Design review of a minibinder against an Exiguobacterium DUF3037 protein

The target is a DUF3037 domain-containing protein from an unclassified Exiguobacterium: MKEYEHNHYRIIRMRPNAFRAEWVNIGVLMYDKQAGRHTVDMLPIGHPKVESVVLKGMTSEEYHQIKEIVRACFSALDDEQRNPFDENGDVNDFILLLRQFEGSKQIRFSHPSIPRGRLDLKKLQSILMDTYVN

The starting design is a 66-residue minibinder: MTKKELKKELFRVVGEMFELSDPKGNIKILQTFPVVFALLNSDDPEDQKKGEEQLKILKEEAKKMQ

The predicted pose of the binder on its target:
């Protein structure tokens, strides 16, 4: 899929404990084609899943910084989006950024899903958080 | 180098660091590379210069990890 041709979302997963190979759904990354921007929603400090699972493998400060970093990277990508294609044609900064996070072996993204086109994307993001993450 | 070329170089360097490091090191790399990424994307020329300086530091660190 070309990343900017459709609305799409991905579930953000984290593996806080490298020794247990346990991935937990922690957030949603959404691309809104009409707005030309990404949104990132990730569970806050204090949420039971964060407190009991994520913080067993990292500190609360580390998780907070990772959350803010994910937001900042996709926000920075949106600012550059006026030329969304790589000069070589097929790979763009969005895919490279996803692969970069995944290279850490701490963060993973699901395969992209294309939502039905009539649902308000803010409502969809809330539904996805409730369904897959909370 | 262009903004896109600098970002590709950052991704190459950070990817190499992830392959050479362990889980604790990878958390530190996760905390570092996006600051550089944001600086390189900035429209402020001073931020771009800072980003290029940080990229050089990362390249030196990657060499030491070998």
């Amino acid at each position: 899929m070309k990343e900017y041709e459709h609305n799409h979302y991905r579930i953000i997963r984290m593996r806080p404990n490298a020794f247990r190979a346990e991935w937990v759904n922690i957030g949603v990354l959404m691309y809104d084609k009409q707005a030309g921007r990404h949104t990132v929603d990730m569970l806050p400090i204090g949420h039971p899943k964060v407190e009991s699972v994520v913080l067993k493998g990292m500190t609360s400060e580390e998780y907070h910084q990772i959350k803010e970093i994910v937001r900042a990277c996709f926000s920075a990508l949106d600012d550059e989006q006026r030329n969304p294609f790589d000069e070589n044609g097929d790979v763009n900064d969005f895919i490279l950024l996803l692969r970069q996070f995944e290279g850490s072996k701490q963060i993973r993204f699901s395969h992209p899903s294309i939502p039905r086109g009539r649902l308000d994307l803010k409502k969809l993001q809330s539904i996805l958080m409730d369904t897959y993450v909370n | 180098m262009t903004k896109k070329e600098l970002k590709k170089e950052l991704f190459r360097v950070v990817g190499e660091m992830f392959e050479l490091s362990d889980p604790k090191g990878n958390i530190k790399i996760l905390q570092t590379f996006p600051v550089v990424f944001a600086l390189l994307n900035s429209d402020d020329p001073e931020d771009q210069k800072k980003g290029e300086e940080q990229l050089k530091i990362l390249k030196e660190e990657a060499k030491k990890m070998q």

The site on the target is mostly helical. It combines nonpolar residues, including Ile69, Cys73, Ala76, Leu77, Leu97 and Phe101, with acidic Glu80, Asp86 and Asp93 and polar Gln100, Ser104 and Gln106. All structures and binding effects here are computed, not measured in a laboratory. Each variant is built on the current lead, the best design so far.

Relative to the starting design, Pro34Ser/Asp43Lys greatly raises predicted affinity. The start has no reliably modelled binding position, whereas Ser34, in the binder's second helix, now rests against target Ile69. Lys43, in a binder loop, only grazes target Asp79 and Gln81. Removing a helical proline and a negative charge near an acidic surface could each help. Both changes are carried forward.

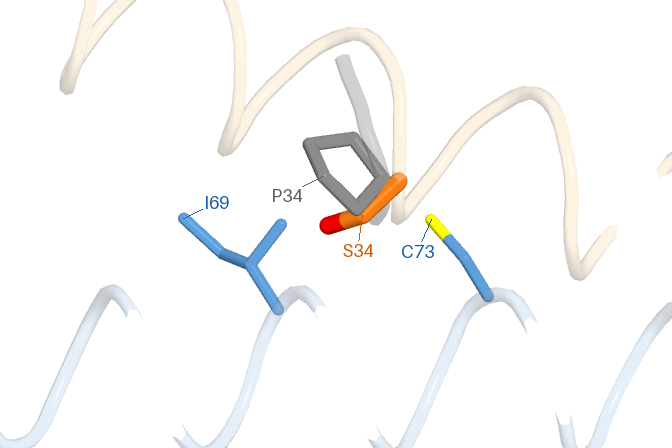
Pro34Ser beside target Ile69 and Cys73, with the old side chain gray, the new one orange and target residues blue. Here and below, any dashes link polar atoms that lie close in one sampled model; some don't hold up in repeat predictions, and the text doesn't count them.

As I read the prediction, Glu9Gln/Gly15Ser/Phe33Met makes little difference to binding. In the second helix, Phe33 lies against target Cys73, Leu97 and Gln100, while methionine keeps only Gln100. The two first-helix replacements make little or no contact. A new salt bridge from binder Lys24 to target Glu62 may compensate. The lead stands.

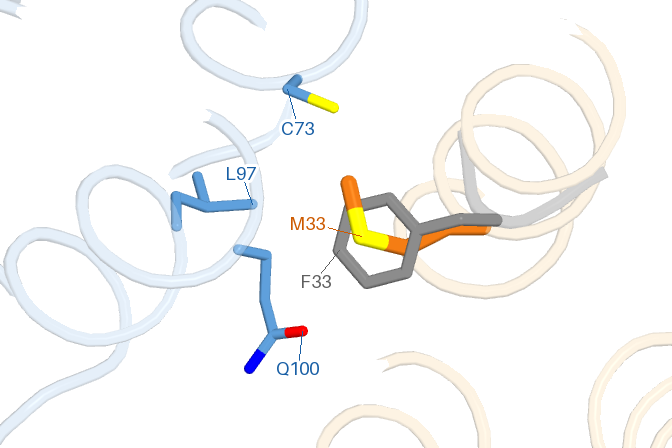
Phe33Met with target Cys73, Leu97 and Gln100.

The model's result for Gln31Lys/Asn41Ser is essentially unaltered binding, and neither change is kept. Both sit in the second helix. Lysine leans on target Ile69 as glutamine does, and serine retains target Ala76 while adding Glu80, so the replacements seem to do much the same job.

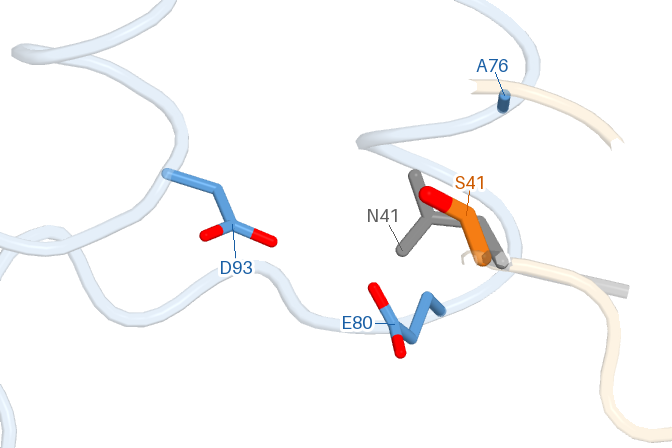
Asn41Ser with target Ala76, Glu80 and Asp93.

Against the current lead, Gly15Ser/Asn41Ser is predicted to bind about equally well. Ser15 keeps glycine's backbone hydrogen bond to target Gln100 and adds a side-chain bond, while Ser41 still meets target Ala76. The extra bond brings no evident benefit, and the lead is unchanged.

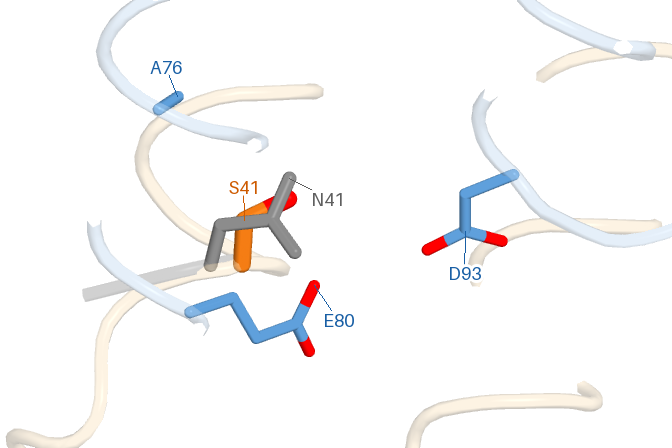
Asn41Ser near target Ala76, Glu80 and Asp93.

Introducing Gly15Ser/Asn26Asp/Asn41Ser is expected to lower binding, so the variant is dropped. Only Asn26Asp, early in the second helix, separates it from the previous one. Asparagine hydrogen-bonds to the backbone of target Ser104; aspartate loses that bond and lies against target Gln106, which loses contact with binder Pro23 and Leu30. The position probably needs a hydrogen-bond donor, which a carboxylate lacks.

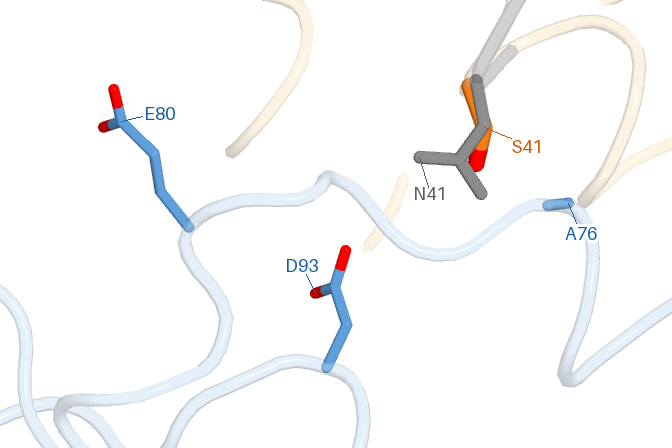
The Asn41Ser change alongside target Ala76, Glu80 and Asp93.

For the binder carrying Gln31Tyr/Phe37Met/Lys43Arg, modelled association is strongly disfavored relative to the current lead, which stays. Phe37, in the second helix, spans target Cys73, Ala76, Leu77 and Leu97, but methionine reaches only Leu97. Binder positions 31 and 43 keep their contacts, making the loss of a broad ring over this nonpolar patch the likeliest cause.

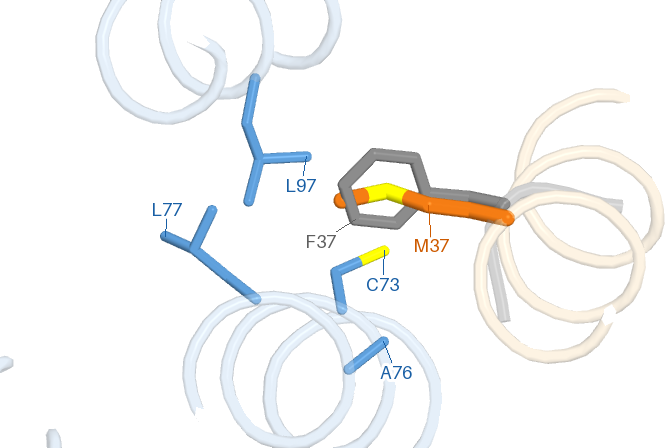
Phe37Met with target Cys73, Ala76, Leu77 and Leu97.

With the current lead as the baseline, Phe33Met/Asn41Asp sharply lowers predicted affinity and is discarded. Met33 again gives up target Cys73 and Leu97. Asp41 trades contact with target Ala76 for a position near target Asp78 and Asp93. Since Phe33Met is tolerated in an earlier combination, repulsion between these acids is the stronger suspect.

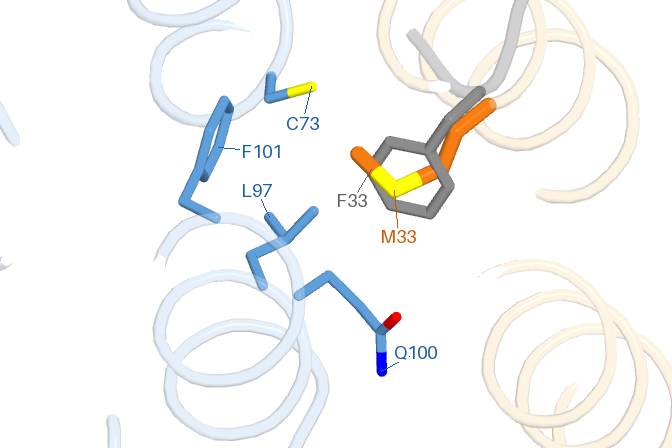
Phe33Met with target Cys73, Leu97, Gln100 and Phe101.

I read Val36Ile/Ala38Val/Asn41Leu as a predicted gain for binding. Along the second helix, Val38 sits against target Ala72 and Ala76, where alanine only brushes Ala76. Leu41 extends asparagine's contact with target Ala76 to Leu77 and Glu80, and position 36 stays off the interface. Fuller nonpolar coverage plausibly explains the gain, though no change is isolated. All three enter the current lead.

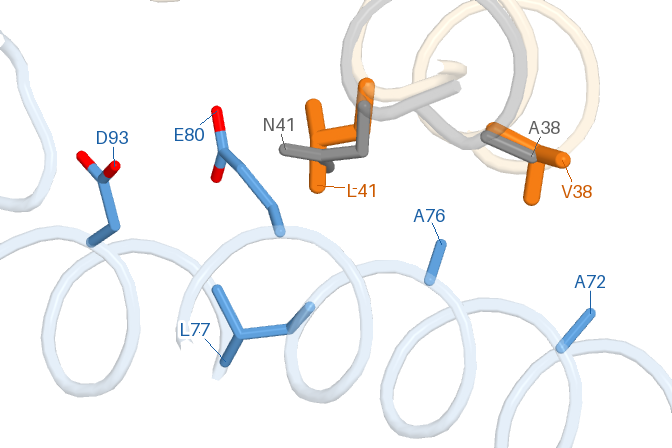
Asn41Leu and Ala38Val with target Ala72, Ala76, Leu77, Glu80 and Asp93.

For Phe18Lys/Phe37Leu, the model returns severely impaired binding, and the pair is set aside. Lys18, in the first helix, preserves the ring's contacts with target Gln100, Gly103 and Ser104 and adds hydrogen bonding to Gln100. Leu37 keeps target Cys73 but loses Leu97, and binder Lys3 loses its salt bridge to target Glu80. This again suggests that position 37 needs its ring, although Lys18 may share the blame.

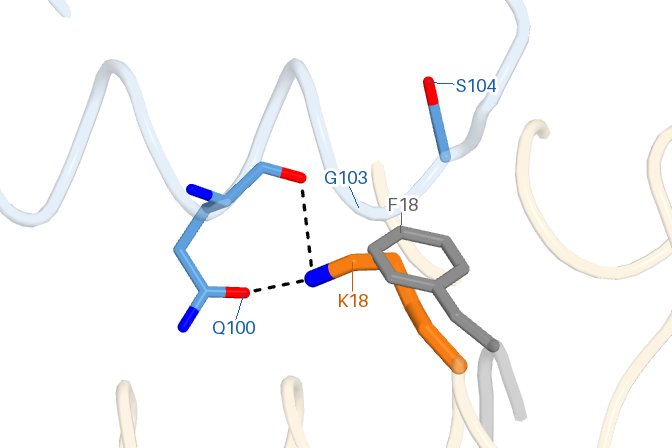
Phe18Lys with target Gln100, Gly103 and Ser104.

Compared with the current lead, Gly15Glu/Gln31Lys/Leu41Ser is predicted to leave binding about the same and is not adopted. Binder position 15 still skims target Gln100, and position 31 still meets target Ile69. Ser41 keeps target Ala76 but releases Leu77 and Glu80. Either those contacts matter little, or a new salt bridge between binder Lys24 and target Glu62 offsets them.

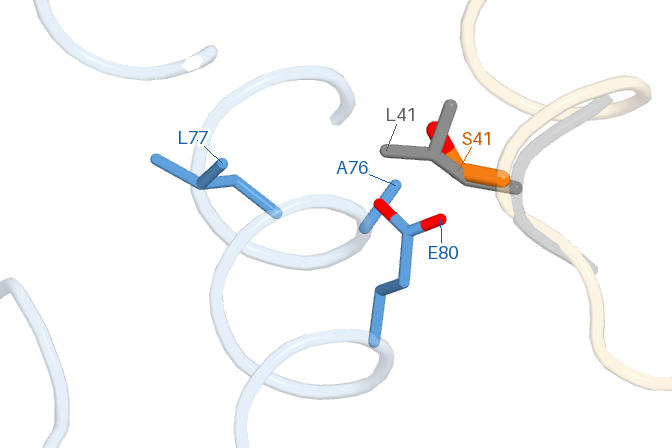
Leu41Ser with target Ala76, Leu77 and Glu80.

Introducing Asn26Gln/Leu30Lys is expected to weaken binding greatly, so the lead holds. The longer Gln26 touches target Ser104 but loses the bond to its backbone. One turn along, Lys30 gives up leucine's packing against target Phe101, instead meeting Ile69 and hydrogen-bonding to Ser104 and Gln106. These polar contacts apparently cannot replace a well-placed amide and a nonpolar side chain.

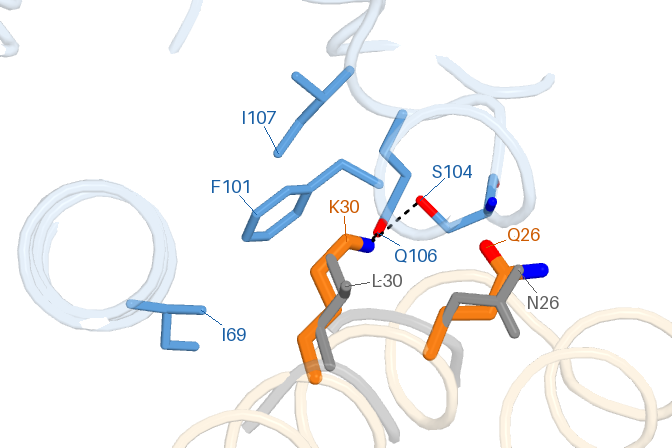
Leu30Lys and Asn26Gln with target Ile69, Phe101, Ser104, Gln106 and Ile107.

With Phe18Leu/Gln31Lys/Gln54Lys, computed association is on par with the current lead, which is retained. Leu18 covers target Gln100, Gly103 and Ser104 as phenylalanine does, suggesting that a ring is optional here. Lys31 stays on target Ile69, and position 54, in the binder's third helix, makes no lasting contact either way.

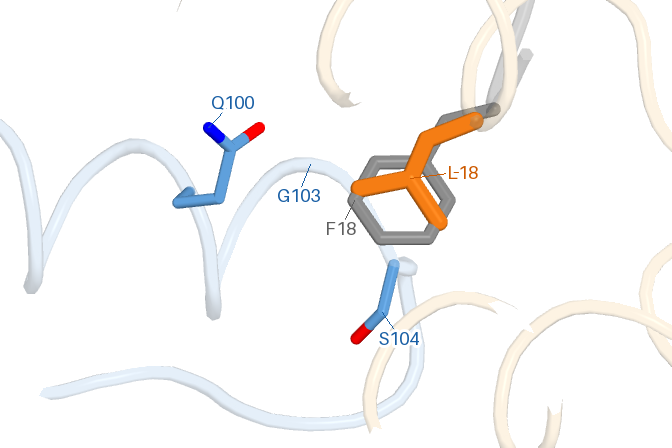
Phe18Leu with target Gln100, Gly103 and Ser104.

Taking the current lead as the baseline, Lys7Trp/Leu41Ala lowers predicted affinity and is dropped. Lys7, in the first helix, forms salt bridges with target Glu80 and Asp93; tryptophan lies against these and Phe85 without pairing their charges. Ala41 keeps only target Ala76, but so does the tolerated serine, which points toward the lost lysine.

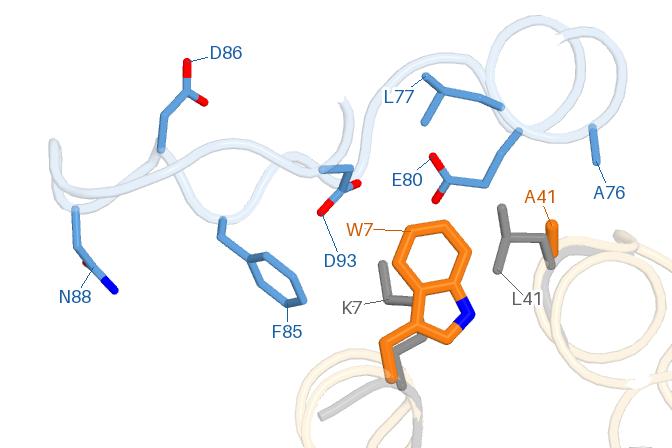
Lys7Trp and Leu41Ala with target residues including Ala76, Leu77, Glu80, Phe85 and Asp93.

On my reading, Asn26Met/Phe33Trp is a large predicted loss for binding, and neither change is kept. Met26 loses the bond to the backbone of target Ser104. Trp33 retains phenylalanine's partners and adds target Phe101, yet binder Lys3 and Lys7 lose their salt bridges to target Glu80. The bulkier ring may shift the binder, compounding the missing hydrogen bond.

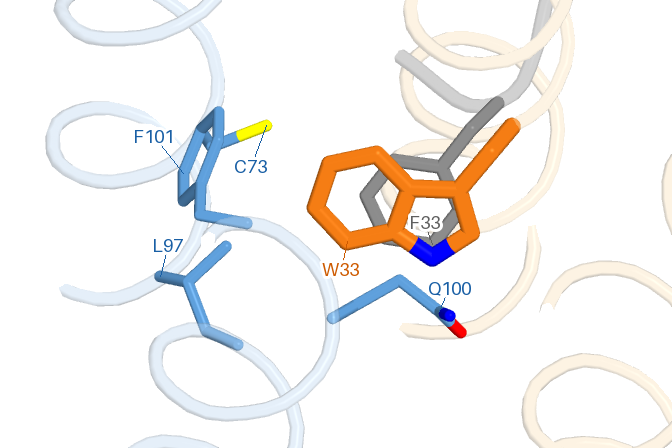
Phe33Trp with target Cys73, Leu97, Gln100 and Phe101.

The model's result for Lys7Ile/Phe11Val/Phe18Tyr is impaired binding, leaving the lead in place. Ile7 forfeits lysine's salt bridges. Phe11 lies against target Leu96, Leu97 and Gln100, with a backbone hydrogen bond to Gln100, whereas valine only grazes Leu96 and Gln100. Tyr18 keeps target Gly103 and Ser104 but loses Gln100. Any of these first-helix losses could contribute.

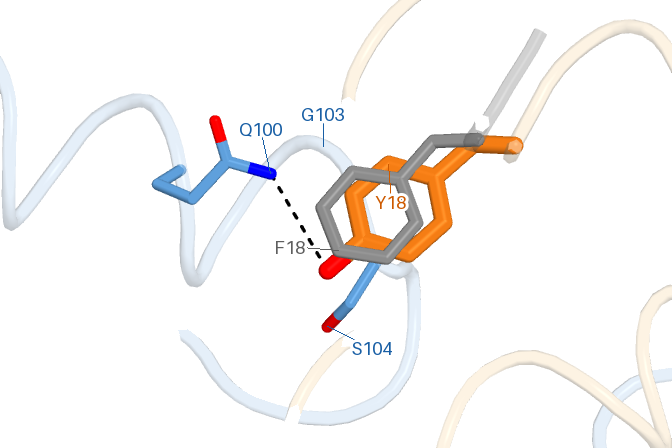
Phe18Tyr with target Gln100, Gly103 and Ser104.

Against the current lead, Lys4Ser/Leu41Ile is predicted to make a poorer binder. Ser4, in the first helix, loses a faint contact with target Asn88, and Ile41 keeps target Ala76 and Glu80 but misses Leu77. These local losses explain little, given the tolerance for Ser41. The cost may be indirect, since binder Lys7 loses its salt bridge to target Glu80 and binder Phe33 leaves target Cys73.

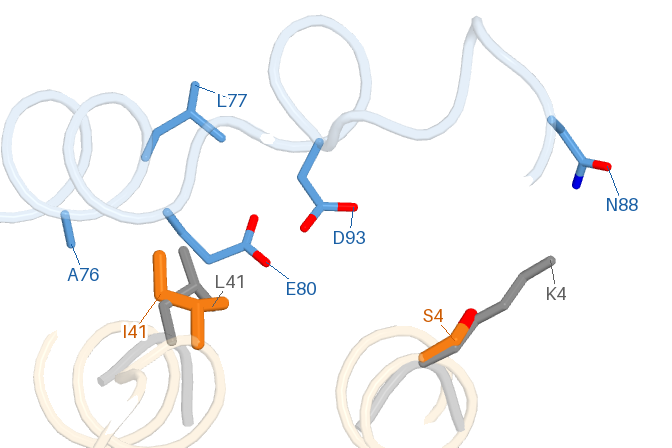
Leu41Ile and Lys4Ser with target Ala76, Leu77, Glu80, Asn88 and Asp93.

The best design overall carries Pro34Ser/Val36Ile/Ala38Val/Asn41Leu/Asp43Lys, has a confidently modelled interface and is predicted to bind far better than the start: MTKKELKKELFRVVGEMFELSDPKGNIKILQTFSVIFVLLLSKDPEDQKKGEEQLKILKEEAKKMQ

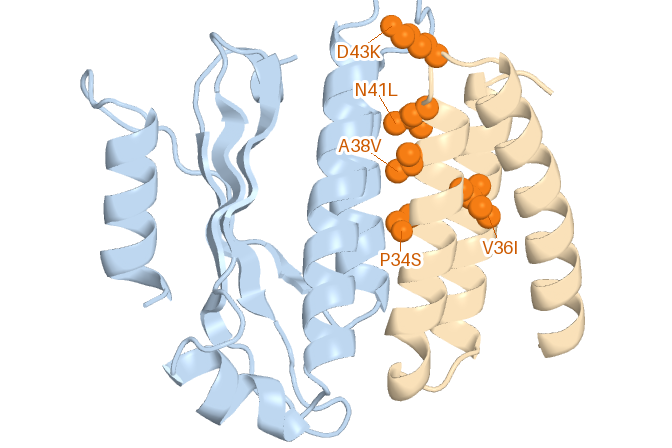
The whole final complex, with the target pale blue, the binder pale orange and side chains that differ from the start as orange spheres.

The predictions favor a binder whose second helix lays a nonpolar face along the target: Leu30 on target Phe101, Phe33 and Phe37 on target Cys73 and Leu97, and Val38 and Leu41 around target Ala76. They favor serine over proline at binder position 34, tested only together with Lys43, and asparagine at 26 to bond with the backbone of target Ser104. On the first helix, they favor Lys3 and Lys7 facing the target's acidic patch, with Phe11 and either phenylalanine or leucine at 18 beside target Gln100.

Binder positions 15 and 31 tolerate some polar substitutions, and 41 accepts serine. Although most of the evidence comes from combined changes, the predictions argue against an acid at 41, a smaller side chain at 37, lysine at 30, tryptophan at 33, and replacing Asn26 or Lys7.